Mutating a minibinder against BamHI

The target is the type-2 restriction enzyme BamHI: MITKLYNYRSGESVVPKDQLQGVCNILSSVNPHVRKNTVSEIREVILSGLAIQGWSGAFRIDVASKITISSYKDGIGLCLQTGNISRIYADLLKLQSLYLKGKIKAGIIILPQKVLAIKLASNMVSYERLVGELSIFNQVISMPLVIIGFNAEELL

The starting binder is: DDDDEDDDEELAESEVSEMSRLRVSARSLARIERTLEDAVKDFRKDGDPSDPEDKRDYRLEVAFLRAVRRLLRARRS

The two are predicted to dock like this:
């Protein structure tokens, strides 16, 4: 399986190499069968793998807030986005807020590559779409960020 | 919860205040506005209003769009 990686504001230089490698290893193990509930299974594999590596799971952006990101570890905030494209801008806001508060030093956003996203749903966000739009936010998103696109091998 | 709406507005206003401090250009703000308008429209067509995560992200992005529009209007007055 091929993962793609995009650096925004030198994200790879801030995210610890072993954490980034650990995330990429989890994504390489994603091997879904295209069927009902495939997205839920993909999310479970990824989130469970992160938990095994010591990531927190849902992490509140503030102690008094119900707004969460997908996971957190050692100053790195992480969003796993497999939903509608409309939700990616909320992810950027959440991570940026944590960065301005000094809670994270970089963010990771994980998305399916387009070739997988089109198989899973008609309006699913993709790695390529976020990378293509990210420059719109150059003046407002100030955090180092690593965008990671995953794919899955087709089964016979 | 009504408290979620206050959180959304607070987050959106904090981000827009930072944009103002950084003197983000009117051109950049207009591109952000158009992007958020398209996202809100896409949610109305294709989102799942019964999904709590979709609903929360949608509200946050609507709050952000409103705050960006206020900043744009303030700069053009």
């Amino acid at each position: 399986m091929i993962t793609k990686l995009y650096n925004y504001r030198s994200g790879e230089s801030v995210v610890p190499k072993d954490q980034l490698q650990g995330v990429c290893n989890i994504l390489s193990s994603v091997n879904p069968h295209v069927r009902k509930n495939t997205v839920s299974e993909i999310r479970e594999v990824i989130l469970s793998g992160l938990a095994i590596q010591g990531w927190s799971g849902a992490f509140r952006i503030d102690v008094a807030s119900k707004i969460t990101i997908s996971s957190y570890k050692d100053g790195i905030g992480l969003c796993l986005q497999t939903g509608n494209i409309s939700r990616i801008y909320a992810d950027l806001l959440k991570l940026q807020s944590l960065y301005l508060k000094g809670k994270i030093k970089a963010g990771i956003i994980i998305l399916p590559q387009k070739v997988l996203a089109i198989k899973l749903a008609s309006n699913m966000v993709s790695y390529e779409r976020l990378v293509g739009e990210l420059s719109i936010f150059n003046q407002v998103i100030s955090m180092p960020l690593v965008i990671i696109g995953f794919n899955a091998e087709e089964l016979l | 919860d009504d408290d979620d709406e206050d959180d959304d507005e607070e987050l959106a206003e904090s981000e827009v205040s930072e944009m103002s401090r950084l003197r983000v250009s009117a051109r950049s703000l207009a591109r952000i506005e158009r992007t958020l308008e398209d996202a809100v429209k896409d949610f109305r067509k294709d989102g799942d209003p019964s999904d709590p995560e979709d609903k929360r992200d949608y509200r946050l992005e609507v709050a952000f769009l409103r705050a960006v529009r206020r900043l744009l209007r303030a700069r053009r007055s």

All structures and changes in binding below are computed predictions, not measurements.

1. With leucine 60 to valine in its third helix, the binder is predicted to hold the target much as before. Leu60 lies against target Ala90, Leu93 and Lys94, and the shorter valine keeps the first two. New contacts from binder Asp7 and Arg56 to the target loop at Lys66 may offset the loss. The starting design remains the parent.

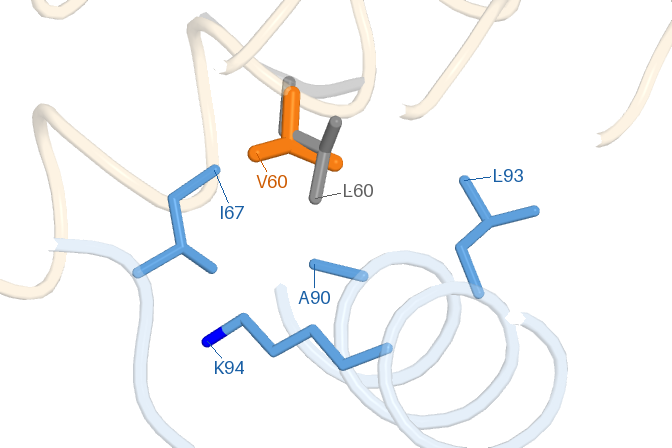
Leucine 60 to valine, with the old side chain gray, the new one orange, and target Ile67, Ala90, Leu93 and Lys94 blue. Dashes in these pictures mark polar contacts in a single prediction; the text counts only contacts that most of the models share.

2. For the isoleucine 32 to valine mutant, predicted binding improves. This helix 2 residue rests on target Phe137 and Val140 in either form, and binder Ser28 now meets target Gln139. Removing a methyl group may let the helix settle closer to this hydrophobic patch. This mutant becomes the parent.

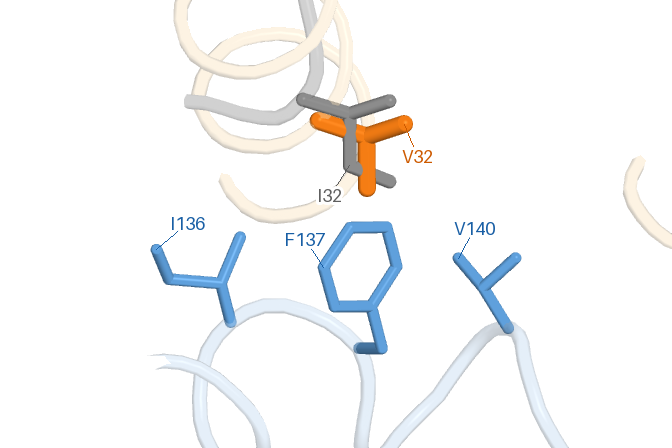
Isoleucine 32 to valine, beside target Ile136, Phe137 and Val140.

3. The mutant combining aspartate 8 to methionine, arginine 31 to phenylalanine, threonine 35 to tryptophan and glutamate 53 to tyrosine is compared with the parent, and its computed binding is far worse. Met8 gains target Ile67, Phe31 keeps target Ile136, and Trp35 adds target Leu92. However, Tyr53 cannot form glutamate's salt bridge to target Arg87. Binder Asp4 also loses its salt bridge to target Lys66, and binder Ser25 its backbone hydrogen bond to target Gln139. The added hydrophobic bulk apparently fails to repay these polar losses, and the parent stays.

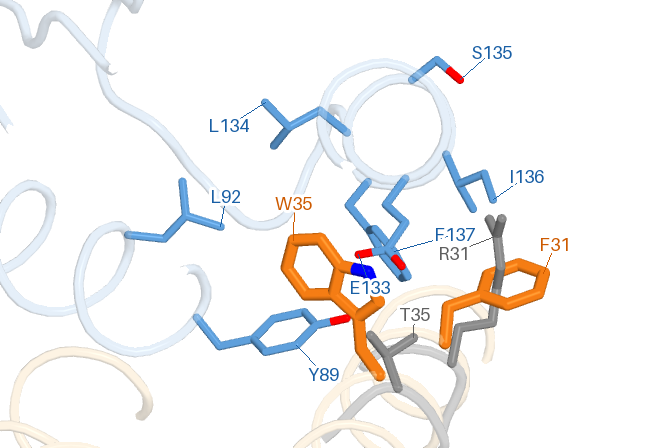
Threonine 35 to tryptophan and arginine 31 to phenylalanine, near target Tyr89, Leu92, Ile136 and Phe137.

4. When aspartate 46 to glutamate is applied in helix 2, binding is expected to stay about the same. The longer acid remains against target Asn123 and hydrogen bonds to it, while a backbone hydrogen bond to target Asn84 disappears. This looks like an even trade, and the mutation is not kept.

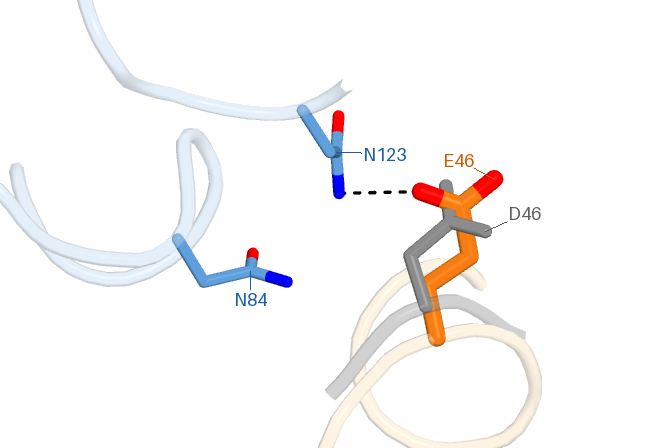
Aspartate 46 to glutamate, with target Asn84 and Asn123.

5. Modeled here are threonine 35 to lysine and arginine 56 to threonine, which together appear to enhance binding. Lys35 in helix 2 keeps target Tyr89 and Phe137, adds Ile136 and forms a salt bridge with Glu133. Lysine plausibly suits the site because its hydrocarbon stem covers the aromatic rings while its tip reaches the acid, despite the like charge of nearby target Arg129. Thr56 in helix 3 mostly withdraws from target Ile67. Neither mutation is tested alone, and both are carried forward.

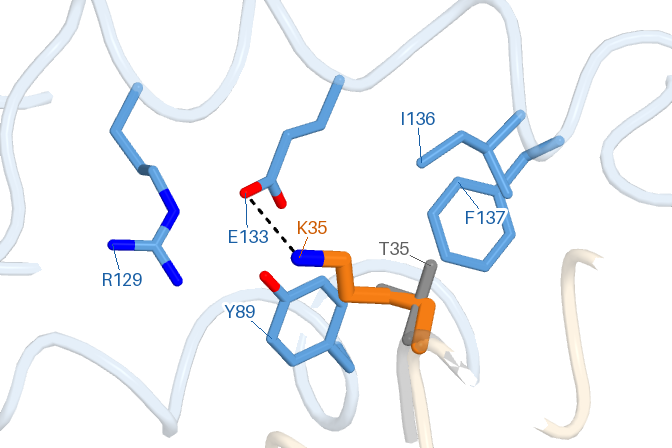
Threonine 35 to lysine, among target Tyr89, Arg129, Glu133, Ile136 and Phe137.

6. With valine 24 to asparagine, serine 25 to histidine, aspartate 42 to histidine and aspartate 54 to glutamine, the binder is predicted to bind far less avidly. In the loop after helix 1, polar Asn24 gives up target Val140, and His25 still hydrogen bonds to target Gln139 but no longer through the backbone. Neutral Gln54 touches target Arg87 without a salt bridge, while His42, like the aspartate, only grazes target Ser86. Helix 1 also sheds contacts with target Leu93, Ser97 and Leu100, suggesting a wider disturbance. The parent is retained.

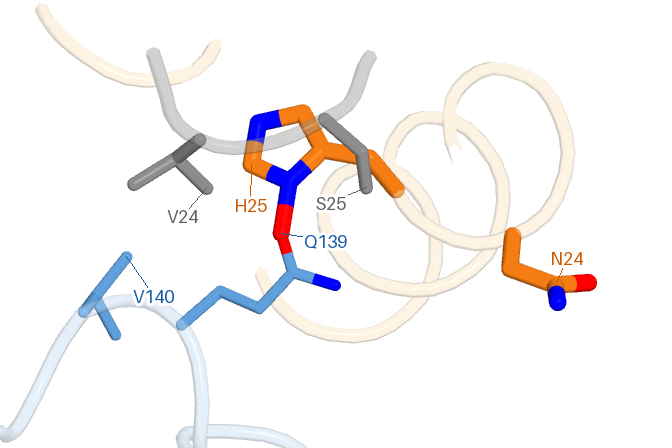
Serine 25 to histidine and valine 24 to asparagine, by target Gln139 and Val140.

7. For the leucine 36 to phenylalanine mutant, predicted binding deteriorates sharply. Leu36 in helix 2 only brushes target Tyr89, and the mutant cannot be placed reliably on the target, so contacts offer no explanation. The larger ring might crowd the interface or the binder's own core. Leucine stays.

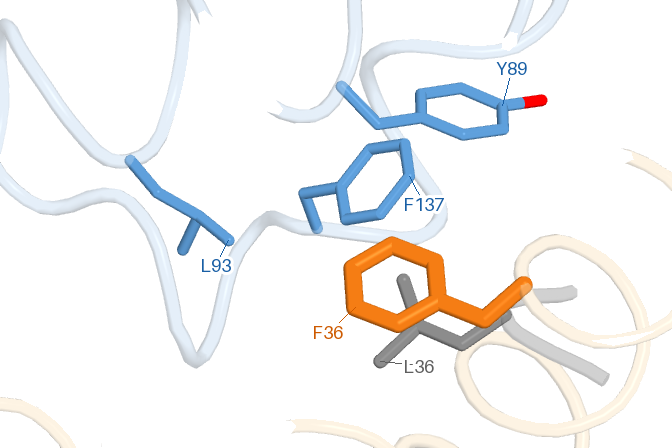
Leucine 36 to phenylalanine, with target Tyr89, Leu93 and Phe137.

8. The mutant carrying aspartate 4 to glutamate, aspartate 42 to glutamate, aspartate 57 to leucine and phenylalanine 64 to tryptophan is weighed against the parent, and its computed binding is about equivalent. In helix 3, Trp64 spreads from target Leu93 onto Tyr89, Phe137 and Ile141, but Leu57 forfeits salt bridges to target Arg87 and Lys94. Glu42 settles on target Ser86, while binder positions 4 and 53 lose their salt bridges to target Lys66 and Arg87. Better packing seems to balance lost charge pairing. None of these mutations is kept.

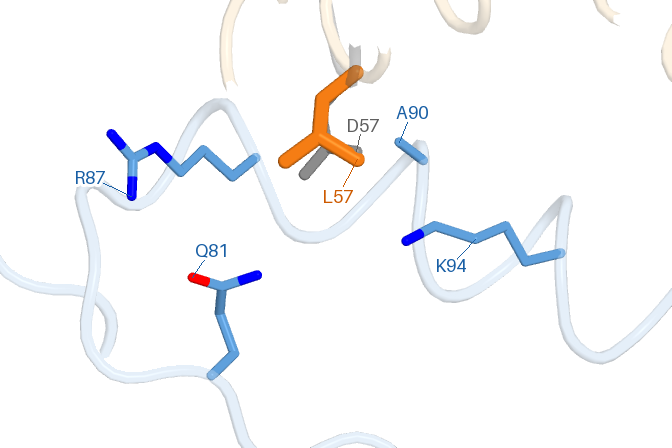
Aspartate 57 to leucine, near target Gln81, Arg87, Ala90 and Lys94.

9. When aspartate 7 to alanine and leucine 36 to phenylalanine are applied, binding is expected to weaken greatly. In the parent, Asp7 of helix 1 touches target Ser65, but the mutant has no trustworthy placement to compare. Phe36 alone gives a similar result in mutant 7, so it may be sufficient cause here. The parent stands.

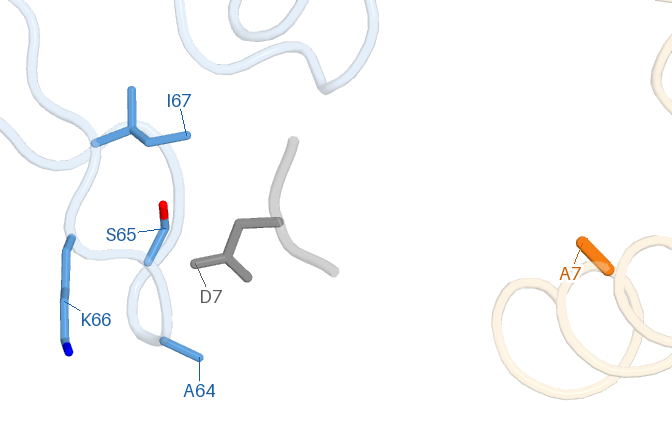
Aspartate 7 to alanine, overlaid on the parent's pose beside target Ala64, Ser65, Lys66 and Ile67.

10. Modeled in this case are aspartate 46 to histidine, aspartate 54 to glutamate, leucine 60 to isoleucine and glutamate 61 to isoleucine, and the set appears to enhance binding. In helix 3, Ile61 replaces a charged group against target Tyr89 and Ala90, plausibly sparing the cost of burying an acid, though a hydrogen bond to the target backbone goes. Ile60 keeps target Ala90 and exchanges Lys94 for Ile67 and Leu93. Glu54 trades the salt bridge to target Arg87 for packing against it and a hydrogen bond to target Asn84. His46 stays on target Asn123, and binder Asp42 gains a hydrogen bond to target Ser86. The contributions cannot be separated, and all four mutations pass to the new parent.

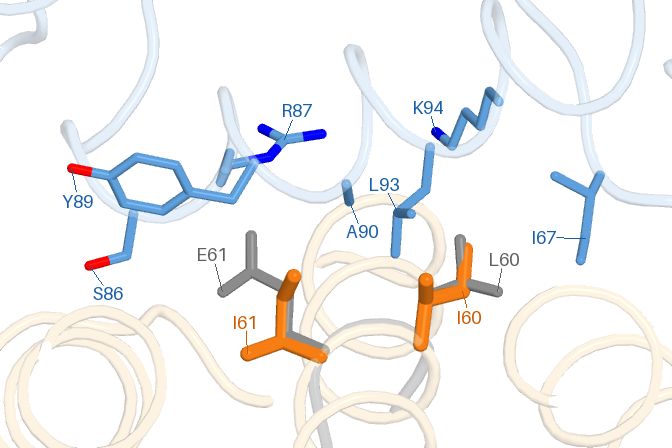
Glutamate 61 to isoleucine and leucine 60 to isoleucine, facing target Ile67, Tyr89, Ala90, Leu93 and Lys94.

11. With aspartate 7 to alanine, glutamate 9 to glutamine, leucine 11 to phenylalanine and aspartate 42 to threonine, the binder is predicted to bind less avidly. Phe11 in helix 1 gains target Ile67 and Ser97 but leaves Lys94, and position 9 makes no lasting contact in either form. Ala7 loses the hydrogen bond to target Ser65, and Thr42 loses those to target Ser86 and Asn123. These missing polar anchors probably outweigh what the ring adds, and the parent is unchanged.

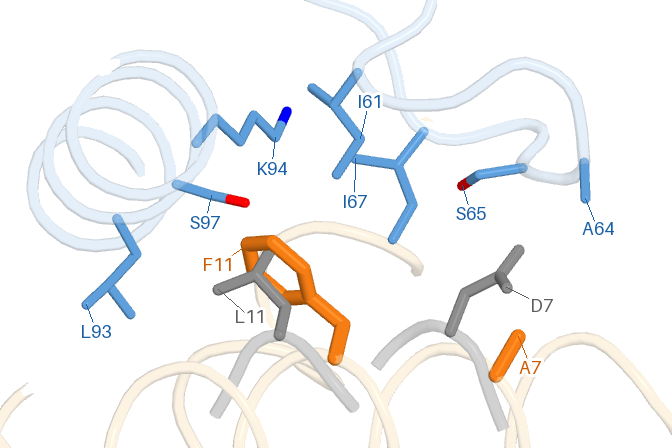
Leucine 11 to phenylalanine and aspartate 7 to alanine, near target Ile61, Ser65, Ile67, Leu93 and Ser97.

12. For the mutant with glutamate 15 to aspartate and arginine 31 to tyrosine, predicted binding deteriorates. The shorter Asp15 in helix 1 only skims target Leu93, and Tyr31 in helix 2 only skims target Ile136, where their predecessors sit firmly. Binder Asp51 also loses a salt bridge to target Arg87, and binder Glu54 its hydrogen bond to target Asn84. The cost may be spread over these sites. Both mutations are dropped.

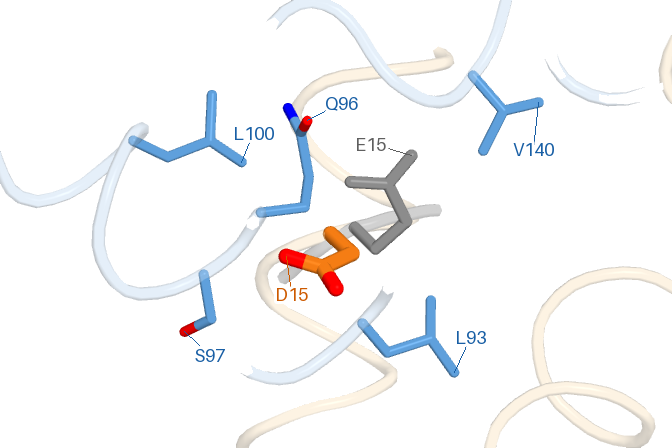
Glutamate 15 to aspartate, with target Leu93, Gln96, Ser97 and Leu100.

13. The glutamate 15 to asparagine mutant is set against the parent, and its modeled binding is about equivalent. The neutral amide keeps target Leu93, hydrogen bonds to its backbone and reaches target Gln96. The extra contacts bring no clear benefit, perhaps because the new bond only replaces one to water. Glu15 remains.

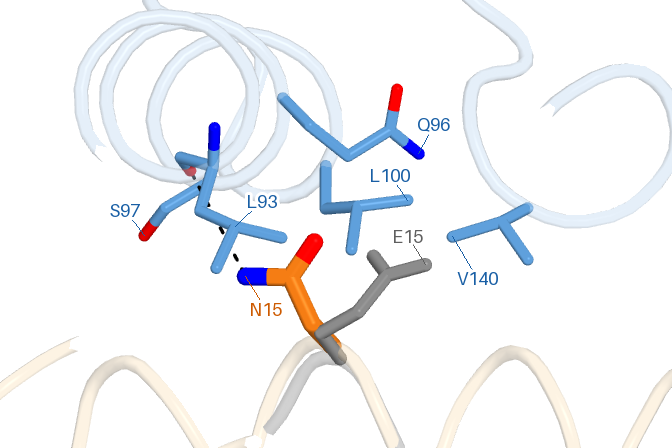
Glutamate 15 to asparagine, with target Leu93, Gln96, Ser97 and Leu100.

14. When leucine 11 to phenylalanine, leucine 22 to phenylalanine, phenylalanine 64 to valine and leucine 72 to isoleucine are applied, binding is expected to hold roughly steady. Phe11 adds target Ile67 and Ser97 to leucine's contacts, and the smaller Val64 still reaches target Leu93, though binder Ile60 no longer does. Phe22 just grazes target Leu100, and position 72 still has no stable target contact. Modest gains and losses may cancel, and the parent is kept.

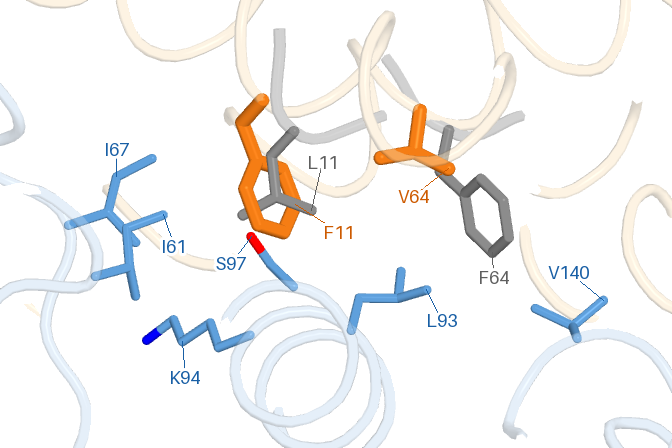
Leucine 11 to phenylalanine and phenylalanine 64 to valine, among target Ile61, Ile67, Leu93, Lys94 and Ser97.

15. Modeled next is arginine 31 to asparagine, which appears to leave binding essentially unaffected. The shorter side chain nearly loses target Ile136, suggesting that this helix 2 contact contributes little. Arg31 is retained.

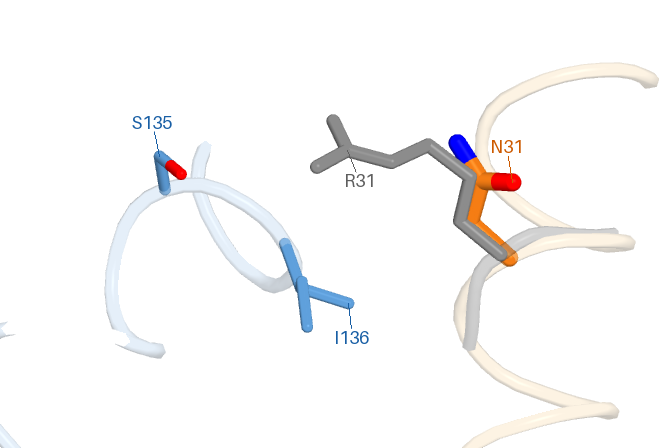
Arginine 31 to asparagine, beside target Ser135 and Ile136.

16. With isoleucine 60 to arginine and phenylalanine 64 to histidine, the binder is predicted to bind far less avidly. In the parent, Ile60 covers target Ile67, Ala90 and Leu93, and Phe64 also meets that leucine. The mutant's placement is too uncertain to yield contacts. A likely problem is polar groups entering a hydrophobic patch, with arginine's positive charge close to target Lys94. Neither mutation is kept.

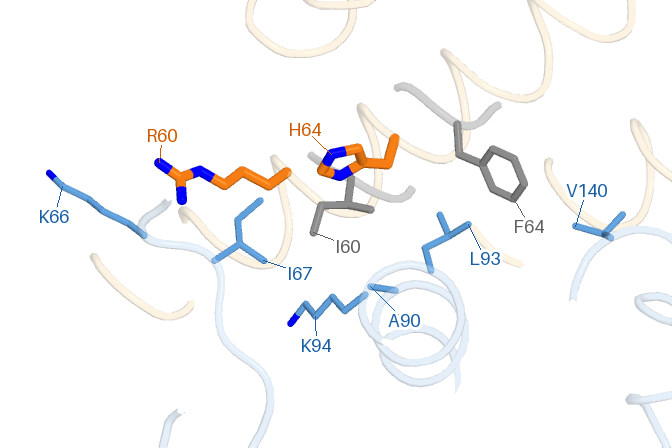
Isoleucine 60 to arginine and phenylalanine 64 to histidine, overlaid on the parent's pose near target Ile67, Ala90, Leu93 and Lys94.

17. For the mutant with leucine 11 to phenylalanine, serine 14 to phenylalanine, glutamate 15 to methionine and phenylalanine 64 to threonine, predicted binding improves. Phe11 again adds target Ile67 and Ser97. Where Ser14 hardly reaches target Leu100, Phe14 lies across Ser97, Leu100 and Lys101. Met15 extends from target Leu93 to Gln96, Ser97 and Leu100, and Thr64 keeps target Leu93. Helix 1 thus lays a broader nonpolar face along the target helix. Since mutants 11 and 14 carry Phe11 without a gain, Phe14 and Met15 may matter, but neither is isolated. All four mutations are kept.

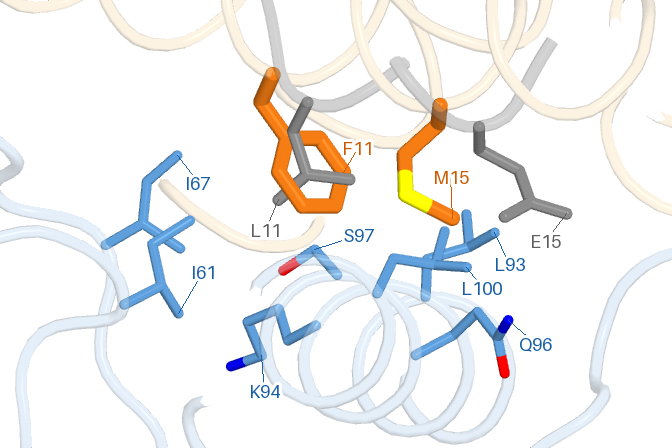
Leucine 11 to phenylalanine and glutamate 15 to methionine, against target Ile61, Ile67, Leu93, Gln96, Ser97 and Leu100.

Mutant 17 is the best design overall and is predicted to bind far better than the start. It also inherits the mutations of mutants 2, 5 and 10.

Its sequence is: DDDDEDDDEEFAEFMVSEMSRLRVSARSLARVERKLEDAVKDFRKHGDPSDPEEKTDYRIIVATLRAVRRLLRARRS

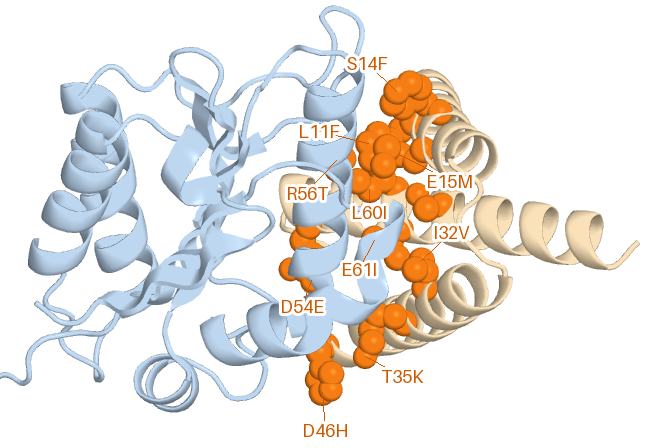
The final complex, with the target pale blue, the binder pale orange and side chains that differ from the start as orange spheres.

Against BamHI, the predictions favor nonpolar cover for the target helix running through Tyr89, Ala90, Leu93, Ser97 and Leu100, and for neighboring Ile61 and Ile67. The binder supplies it with large hydrophobic side chains at 11, 14 and 15 and branched aliphatic ones at 60 and 61, although these all arrive in combinations. Near target Phe137 and Val140, the favored binder has valines at 24 and 32, the latter being the only gain traced to a single mutation. Its lysine at 35 spans the target's aromatic rings and pairs with target Glu133.

Around this center, the predictions favor keeping polar anchors: binder acids facing target Lys66, Arg87 and Lys94, and hydrogen bonds from binder Asp7, Ser25 and Asp42 to target Ser65, Gln139 and Ser86, respectively. Binder position 31 tolerates asparagine, and position 64 accepts tryptophan, valine or threonine alongside other mutations. The predictions disfavor phenylalanine at 36, arginine at 60 together with histidine at 64, and most combinations that strip several polar anchors at once.